Client: What surface does this nanobody cover on its target, the bleomycin resistance protein from Terriglobales? These are the starting sequences.

Target: MSLEACHPALGIFDVVLATSFYLQWLRFQLDWEHRPENGGPSIMEVSRDLAVLHLTEHYGADHRVHVFIGIDDLEELHQEISERPNHNMRPGIETAAWREEFMSVIDPFGNRLALIQQSS

Nanobody: QVQLQESGGGLVQPGGSLRLSCAASGSTSSIGLVGWYRQVPGKERELVATIFSSGSTSFADSARGRFTISRGNAKNTVYLQMNNLKPEDTAVYYCWSKLARSRDGDTWGQGTQVTVSS

Predicted starting complex, target first:
């Protein structure tokens, strides 16, 4: 028996803002979407390469979630998103004392993605 | 390769209505998630309406209650019906699509001007 991938769930309160941030700006793909018939909370799975997130309007989700995502070429991502500026954010590459380089992006709901440069 | 073409923009008086169309063409005629963005000069594009391949729709607060979004019968066309238009709705409107199952996957139309003025 083995545990498989872990898919963090992030609270959102606006599907339009989430779509613009995750699908348009960060170019995650939409794997699937579910909205209950009676207008209950929606959930969607978004992914890019091996990174998989669940975005949910469920009122119990904490929208201050921090997610650490390893990346093999942080400078390439930084260049990519700099060509599509988010008017609320211009993230930069920083160096932490305990880690190699990283870049943090914060979604419209307060969730933080820390993208961490991995060794090859 | 998918190409998007918007149409239906124009000049309208406050309180009026317009219907924008987004038609997809190219190697696939079926499009997945579609969004309508708008852009005022000097500002970034703002997503105002989405329709998922499931038919689920969502709207920005500025559009909710005044705009509706739907797919055409052939599923290669998406419509944005804009009612009770205000001067603040003046912008270039762009169709944007994220193709189902495409990892590289978005494309933009060329834009259509909407002007709300007396």

Consultant: It covers one face of a helix, including target Val15, Thr19 and Leu23, and the neighboring strand around Leu30 and Glu33. Numbering runs sequentially along each chain, not by an antibody scheme. All structures and binding effects here are model predictions, so experiments could show otherwise.

Client: Binder Ser56 in CDR2 hydrogen-bonds to target Glu33, and binder Asp106 in CDR3 forms a salt bridge with target Arg27. How do you rate S56P with D106N?

Consultant: Very harmful, by prediction, with no reliable binding pose. Proline has no hydroxyl and asparagine no charge, so either lost interaction could be responsible.

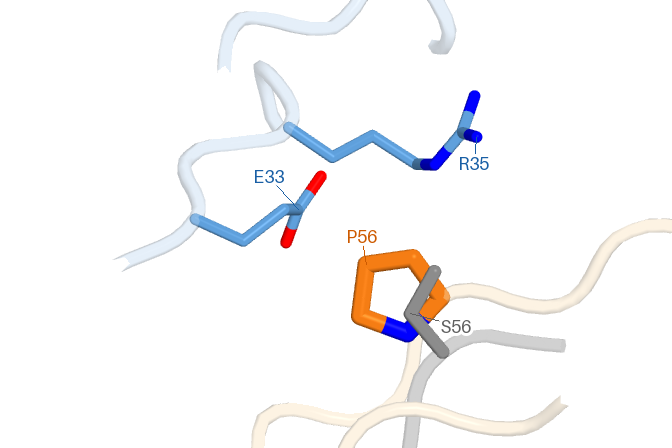
S56P near target Glu33 and Arg35, with the old side chain gray, the new one orange and target residues blue. Throughout, dashed lines are the polar contacts of just the one model drawn; the discussion ignores those that don't recur across predictions.

Client: Binder Phe52 packs against target Val15, Leu30 and Glu33, while binder Phe59 only grazes target Val16. What do F52I and F59Y do to affinity?

Consultant: They sharply reduce predicted affinity, and no convincing complex forms. Isoleucine probably cannot cover the patch as a flat ring does, though F59Y may contribute.

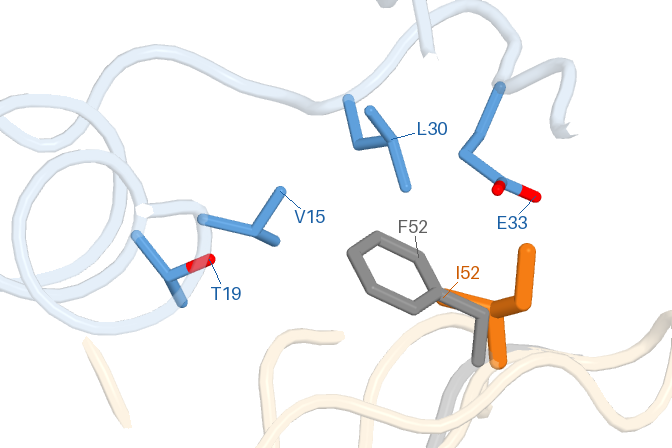
F52I laid onto the parent's pose, with target Val15, Thr19, Leu30 and Glu33.

Client: Binder Thr50 brushes target Val16 and Thr19. Does T50Y, with S56G at the Glu33 contact, make the binder stick better?

Consultant: No, predicted binding is much worse, with no dependable pose. Tyrosine may crowd the helix, and glycine has no side chain to donate a hydrogen bond.

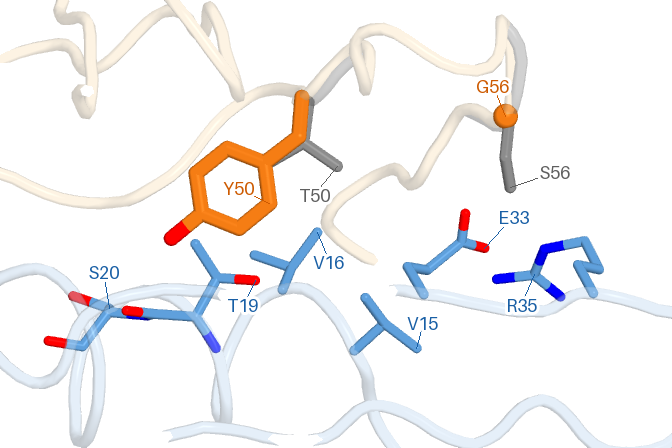
T50Y and S56G laid onto the parent's pose, with target Val16, Thr19 and Glu33.

Client: My budget only covers improvements. Binder Ser58 packs against target Val15 and hydrogen-bonds to Arg35; binder Ala100 has no steady contact. Does S58G with A100L qualify?

Consultant: It qualifies; predicted binding goes up, and this becomes the parent sequence. Leu100 now packs against target Leu30, while Gly58 only skims Val15 and Val16. The framework contacts shift too: binder Tyr37 trades its hydrogen bond from target Ser20 to Gln24, and binder Arg64 gains a salt bridge with target Asp14. Covering the hydrophobic Leu30 plausibly helps, and glycine may let the binder resettle, but I cannot separate their effects.

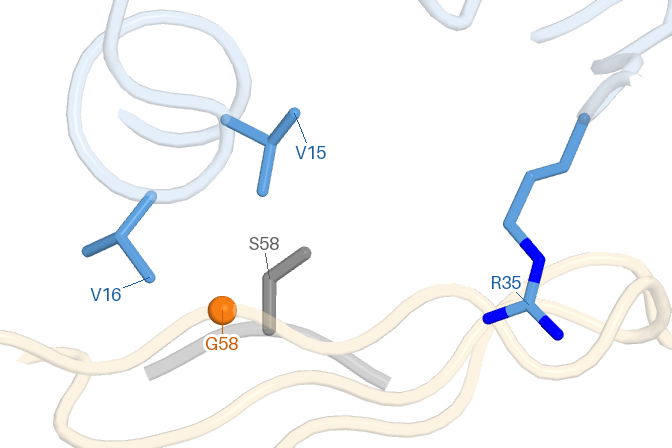
S58G with target Val15, Val16 and Arg35.

Client: Binder Arg101 packs against target Asp31 and shares a backbone hydrogen bond with Leu30. With G58M replacing that lightly touching glycine, is R101G stronger or weaker than the parent sequence?

Consultant: Much weaker, as modelled, and the pose becomes uncertain. Methionine may not fit beside the helix, while glycine removes packing and could loosen CDR3.

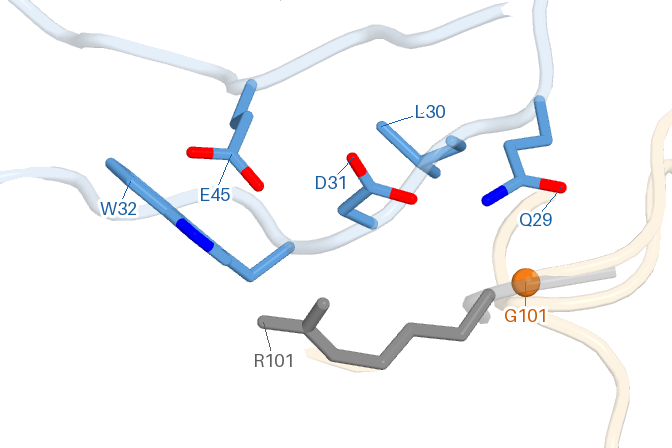
R101G with target Gln29, Leu30, Asp31 and Trp32.

Client: Rate S56K with S102L. Binder Ser56 still bonds to target Glu33, and binder Ser102 just reaches target Gln29.

Consultant: Strongly harmful in the prediction, with no credible pose. Lysine complements glutamate's charge but may be too long for serine's position. Leucine beside a polar residue could also cost something.

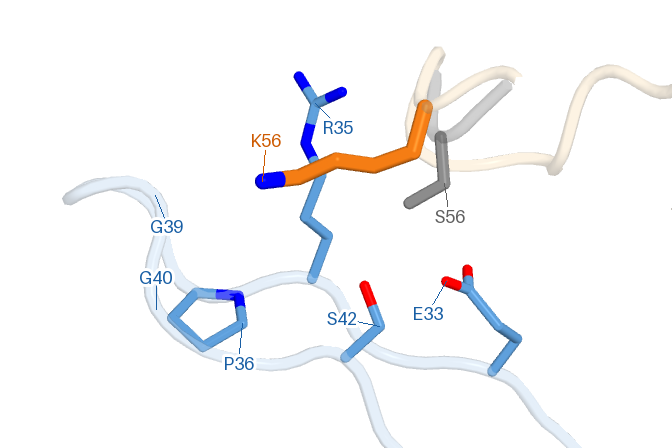
S56K laid onto the parent's pose, with target Glu33, Arg35 and Ser42.

Client: Binder Phe52 now packs against target Met44 as well as Val15, Leu30 and Glu33, and binder Arg101 lies along the target strand. What do F52L and R101K do to affinity?

Consultant: They reduce it greatly in the model. Lys101 keeps arginine's contacts, but Leu52 loses target Leu30 and Met44. Binder Ser53 picks up hydrogen bonds to Glu33 while Ser56 loses its own. That points to the missing ring as the likelier cause.

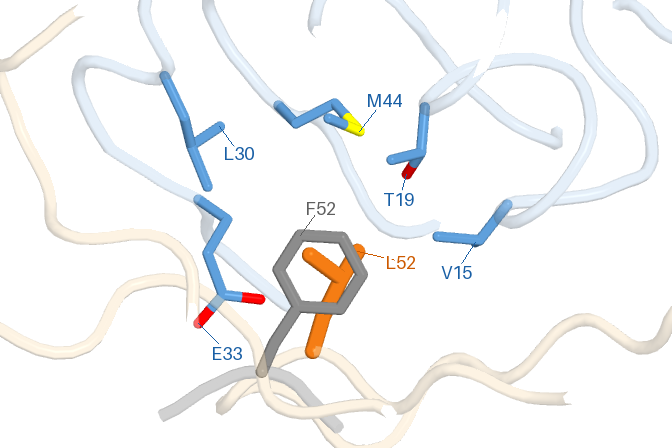
F52L with target Val15, Leu30, Glu33 and Met44.

Client: Binder Leu100 covers target Leu30. Binder Arg103 packs against target Arg27 and Arg48, despite their shared charge. Do L100A and R103T improve binding?

Consultant: No, they make predicted binding far worse, leaving no trustworthy pose. Both shorten side chains that touch the target, so lost packing probably outweighs any relief from repulsion.

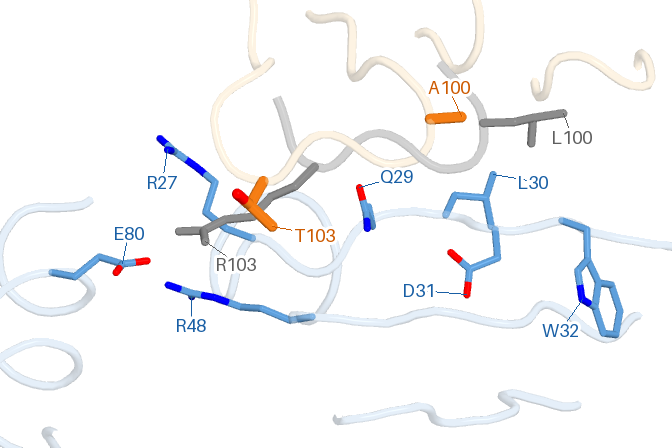
R103T and L100A with target Arg27, Leu30 and Arg48.

Client: Binder Leu33 in CDR1 lightly touches target Thr19, Leu23 and Leu30. Does L33F, with L100D at the Leu30 contact, earn a place in my budget?

Consultant: It doesn't; predicted binding drops steeply and no pose is convincing. Aspartate puts a charge against a hydrophobic side chain, and phenylalanine may overfill its space.

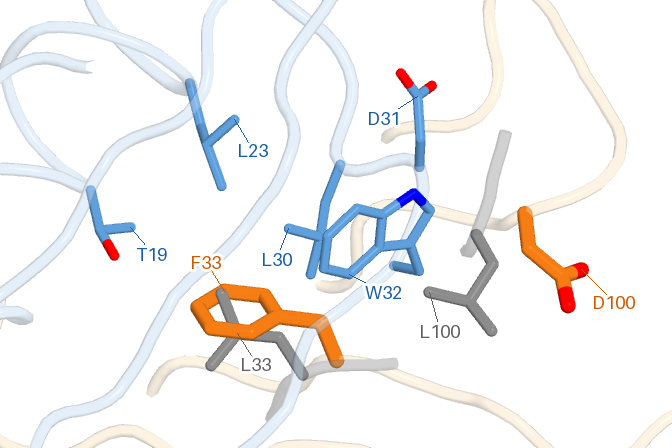
L33F and L100D with target Thr19, Leu23 and Leu30.

Client: Binder Thr57 grazes target Val15, next to Ser56 and its Glu33 bond. Is S56D with T57D a stronger or weaker binder?

Consultant: A far weaker one, by prediction, without a reliable pose. Two new negative charges near target Glu33 would likely repel it.

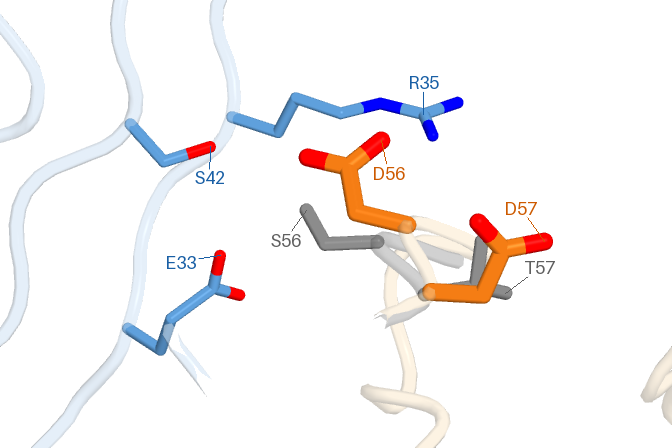
S56D and T57D laid onto the parent's pose, with target Glu33, Arg35 and Ser42.

Client: How do you rate T57Y with S102H? The old residues make only slight contact, with target Val15 and Gln29 respectively.

Consultant: Neutral, most likely; predicted binding is about the same, so the parent sequence stays. Both new residues remain marginal contacts, suggesting these positions have room for a ring but little to grip.

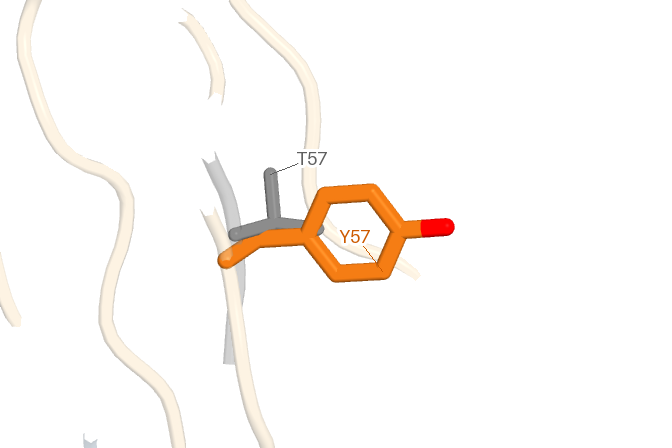
T57Y, with no target residue close enough to be drawn.

Client: What do F52Y and S56T do to affinity? They alter the binder's ring over target Val15, Leu30 and Met44, and its hydroxyl bonded to Glu33.

Consultant: They lower predicted affinity drastically, and the pose is no longer dependable. One adds only a hydroxyl and the other a methyl, so at least one site seems tightly constrained.

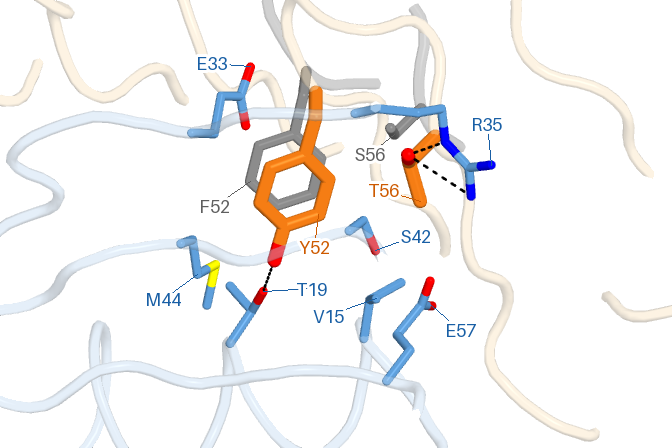
F52Y and S56T with target Val15, Glu33, Arg35 and Met44.

Client: Binder Gly55 skims target Arg35, and binder Phe59 skims target Val16. Do G55L and F59W make it stick better?

Consultant: No, modelled binding is much worse, with no settled pose. Such faint contacts explain little, though leucine might distort a CDR2 turn that needs glycine.

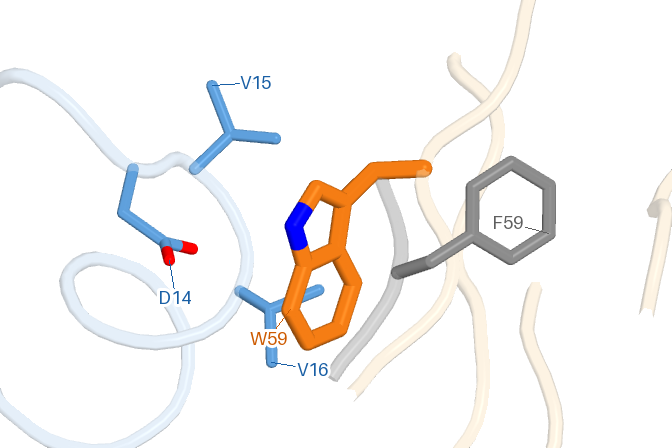
F59W laid onto the parent's pose, with target Asp14, Val15 and Val16.

Client: Binder Ser102 sits near target Gln29, and binder Arg103 rests against target Arg27 and Arg48. Is S102N with R103S worth funding?

Consultant: It isn't; predicted binding falls a long way, with no credible pose. Position 102 accepts histidine in an earlier variant, so I suspect the shortened side chain at 103.

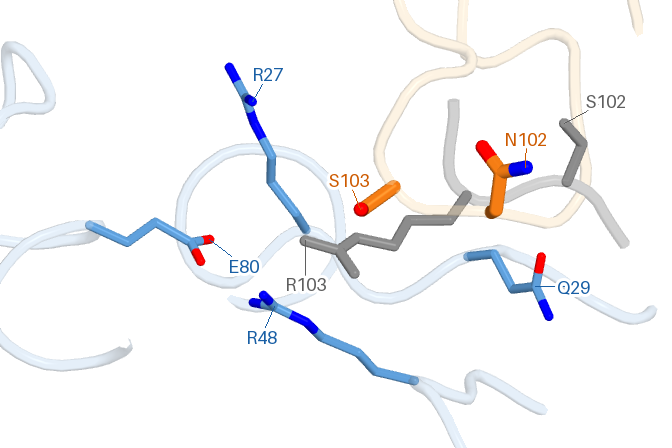
R103S and S102N with target Arg27, Gln29, Arg48 and Glu80.

Client: Binder Gly32 brushes target Leu30, and binder Leu33 brushes that same leucine and the helix. Do G32W and L33F give a stronger or weaker binder?

Consultant: A much weaker one is predicted, with no reliable placement. Two bulky rings may crowd the interface or reshape CDR1; light contact need not mean spare room.

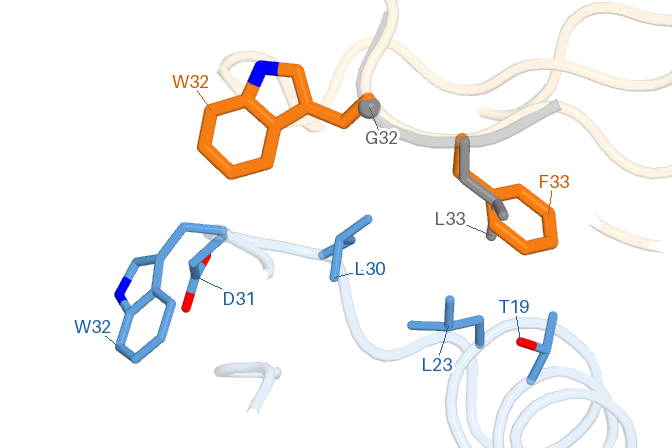
G32W and L33F laid onto the parent's pose, with target Thr19, Leu23 and Leu30.

Client: Rate L33R with D106V, which replace the binder's leucine near target Leu23 and Leu30 and its salt-bridge partner for Arg27.

Consultant: Severely harmful, by prediction, and no convincing complex emerges. Arginine brings charge into hydrophobic surroundings and valine cannot form the salt bridge; either could explain it.

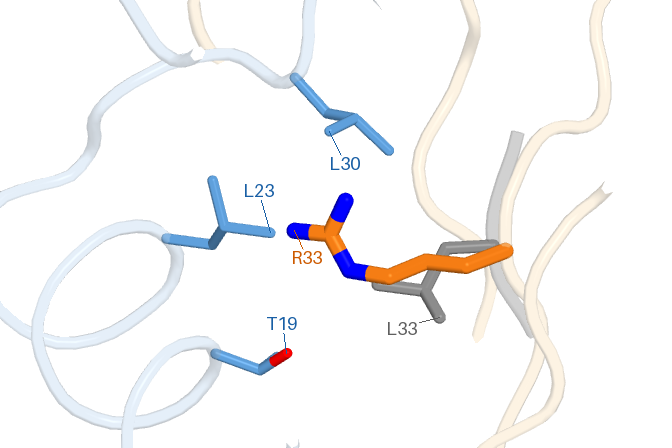
L33R laid onto the parent's pose, with target Thr19, Leu23 and Leu30.

Client: In the parent sequence, binder Lys98 only grazes target Leu23, Phe28, Gln29 and Leu30, and binder Leu99 grazes Leu30. What do K98I and L99Q do to affinity?

Consultant: They raise predicted affinity, making this the new parent sequence. Ile98 packs against target Leu23, while Gln99 stays peripheral. A compact hydrophobic side chain probably suits that leucine better than a charged one, although neither mutation appears alone.

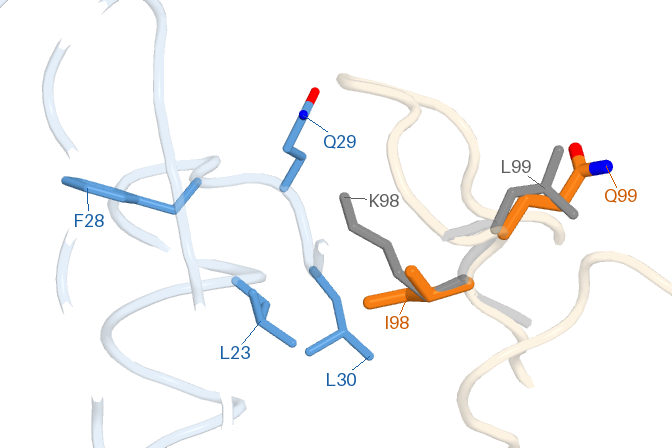
K98I and L99Q with target Leu23, Phe28, Gln29 and Leu30.

Client: Binder Arg103 now hydrogen-bonds to target Gln29 through its backbone, packs against Arg48 and forms a salt bridge with Glu80. Binder Ser102 still grazes Gln29. Do S102H and R103H improve binding?

Consultant: No, predicted binding stays roughly where it is, so the parent sequence is unchanged. His102 remains peripheral, and His103 keeps only the backbone bond. Losing the Glu80 attraction may be offset by losing the Arg48 repulsion.

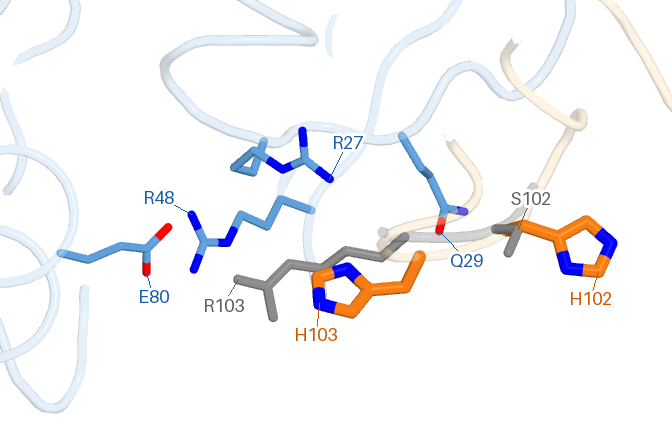
R103H and S102H with target Gln29, Arg48 and Glu80.

Client: Binder Ile98 packs against target Leu23, and binder Asp104 just reaches target Arg27. Does I98Y with D104N qualify for my budget?

Consultant: It doesn't; predicted binding goes down sharply. Yet Tyr98 packs against target Leu23 and Leu30 and hydrogen-bonds to the Phe28 backbone, and Asn104 hydrogen-bonds to Arg27. These added contacts don't explain the loss. Strain from the larger ring, or losing a negative charge near Arg27, might.

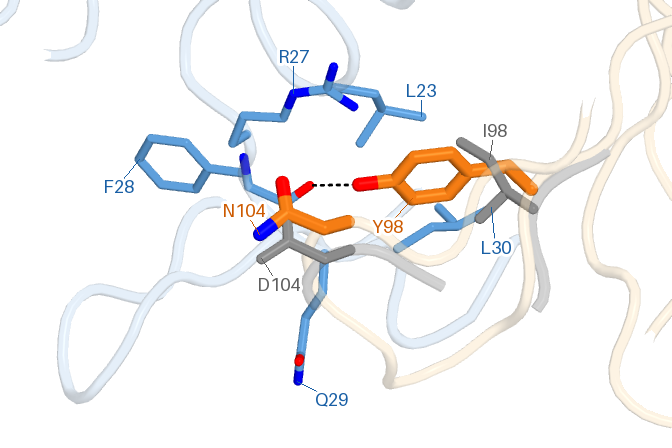
I98Y and D104N with target Leu23, Arg27, Phe28 and Leu30.

Client: Which design comes out best overall?

Consultant: The one carrying S58G, K98I, L99Q and A100L. It is predicted to bind far better than the starting nanobody, with moderate confidence in its interface.

Final sequence: QVQLQESGGGLVQPGGSLRLSCAASGSTSSIGLVGWYRQVPGKERELVATIFSSGSTGFADSARGRFTISRGNAKNTVYLQMNNLKPEDTAVYYCWSIQLRSRDGDTWGQGTQVTVSS

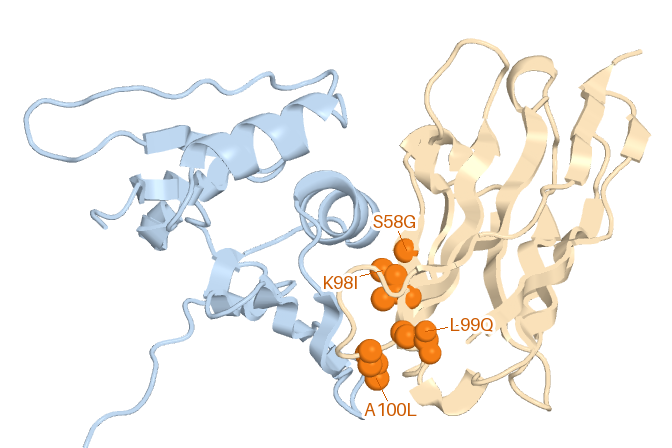
The whole final complex, with the target pale blue, the binder pale orange and side chains that differ from the start as orange spheres.

Client: So what does this target want from a binder?

Consultant: The predictions favor well-fitted hydrophobic contacts with polar bonds around them. On the binder, that means Phe52 over target Val15, Leu30 and Met44, Ile98 against Leu23, and Leu100 against Leu30, with Leu47 and Trp96 along the helix. They favor small hydroxyl side chains, Ser54 and Ser56, for target Glu33, and the charged Asp106 and Arg64 for target Arg27 and Asp14. Binder Arg101 and Arg103 hold the target strand through backbone bonds. Position 103 accepts histidine, whereas variants with serine or threonine there fare badly, and positions 57 and 102 tolerate rings without gain.

The predictions argue against replacing binder Phe52 or Ser56, even conservatively, adding bulk at 32, 33, 50, 55 or 58, putting charge against the target's leucines, or removing negative charge near Arg27. Since every variant pairs two mutations, each of these preferences remains an inference.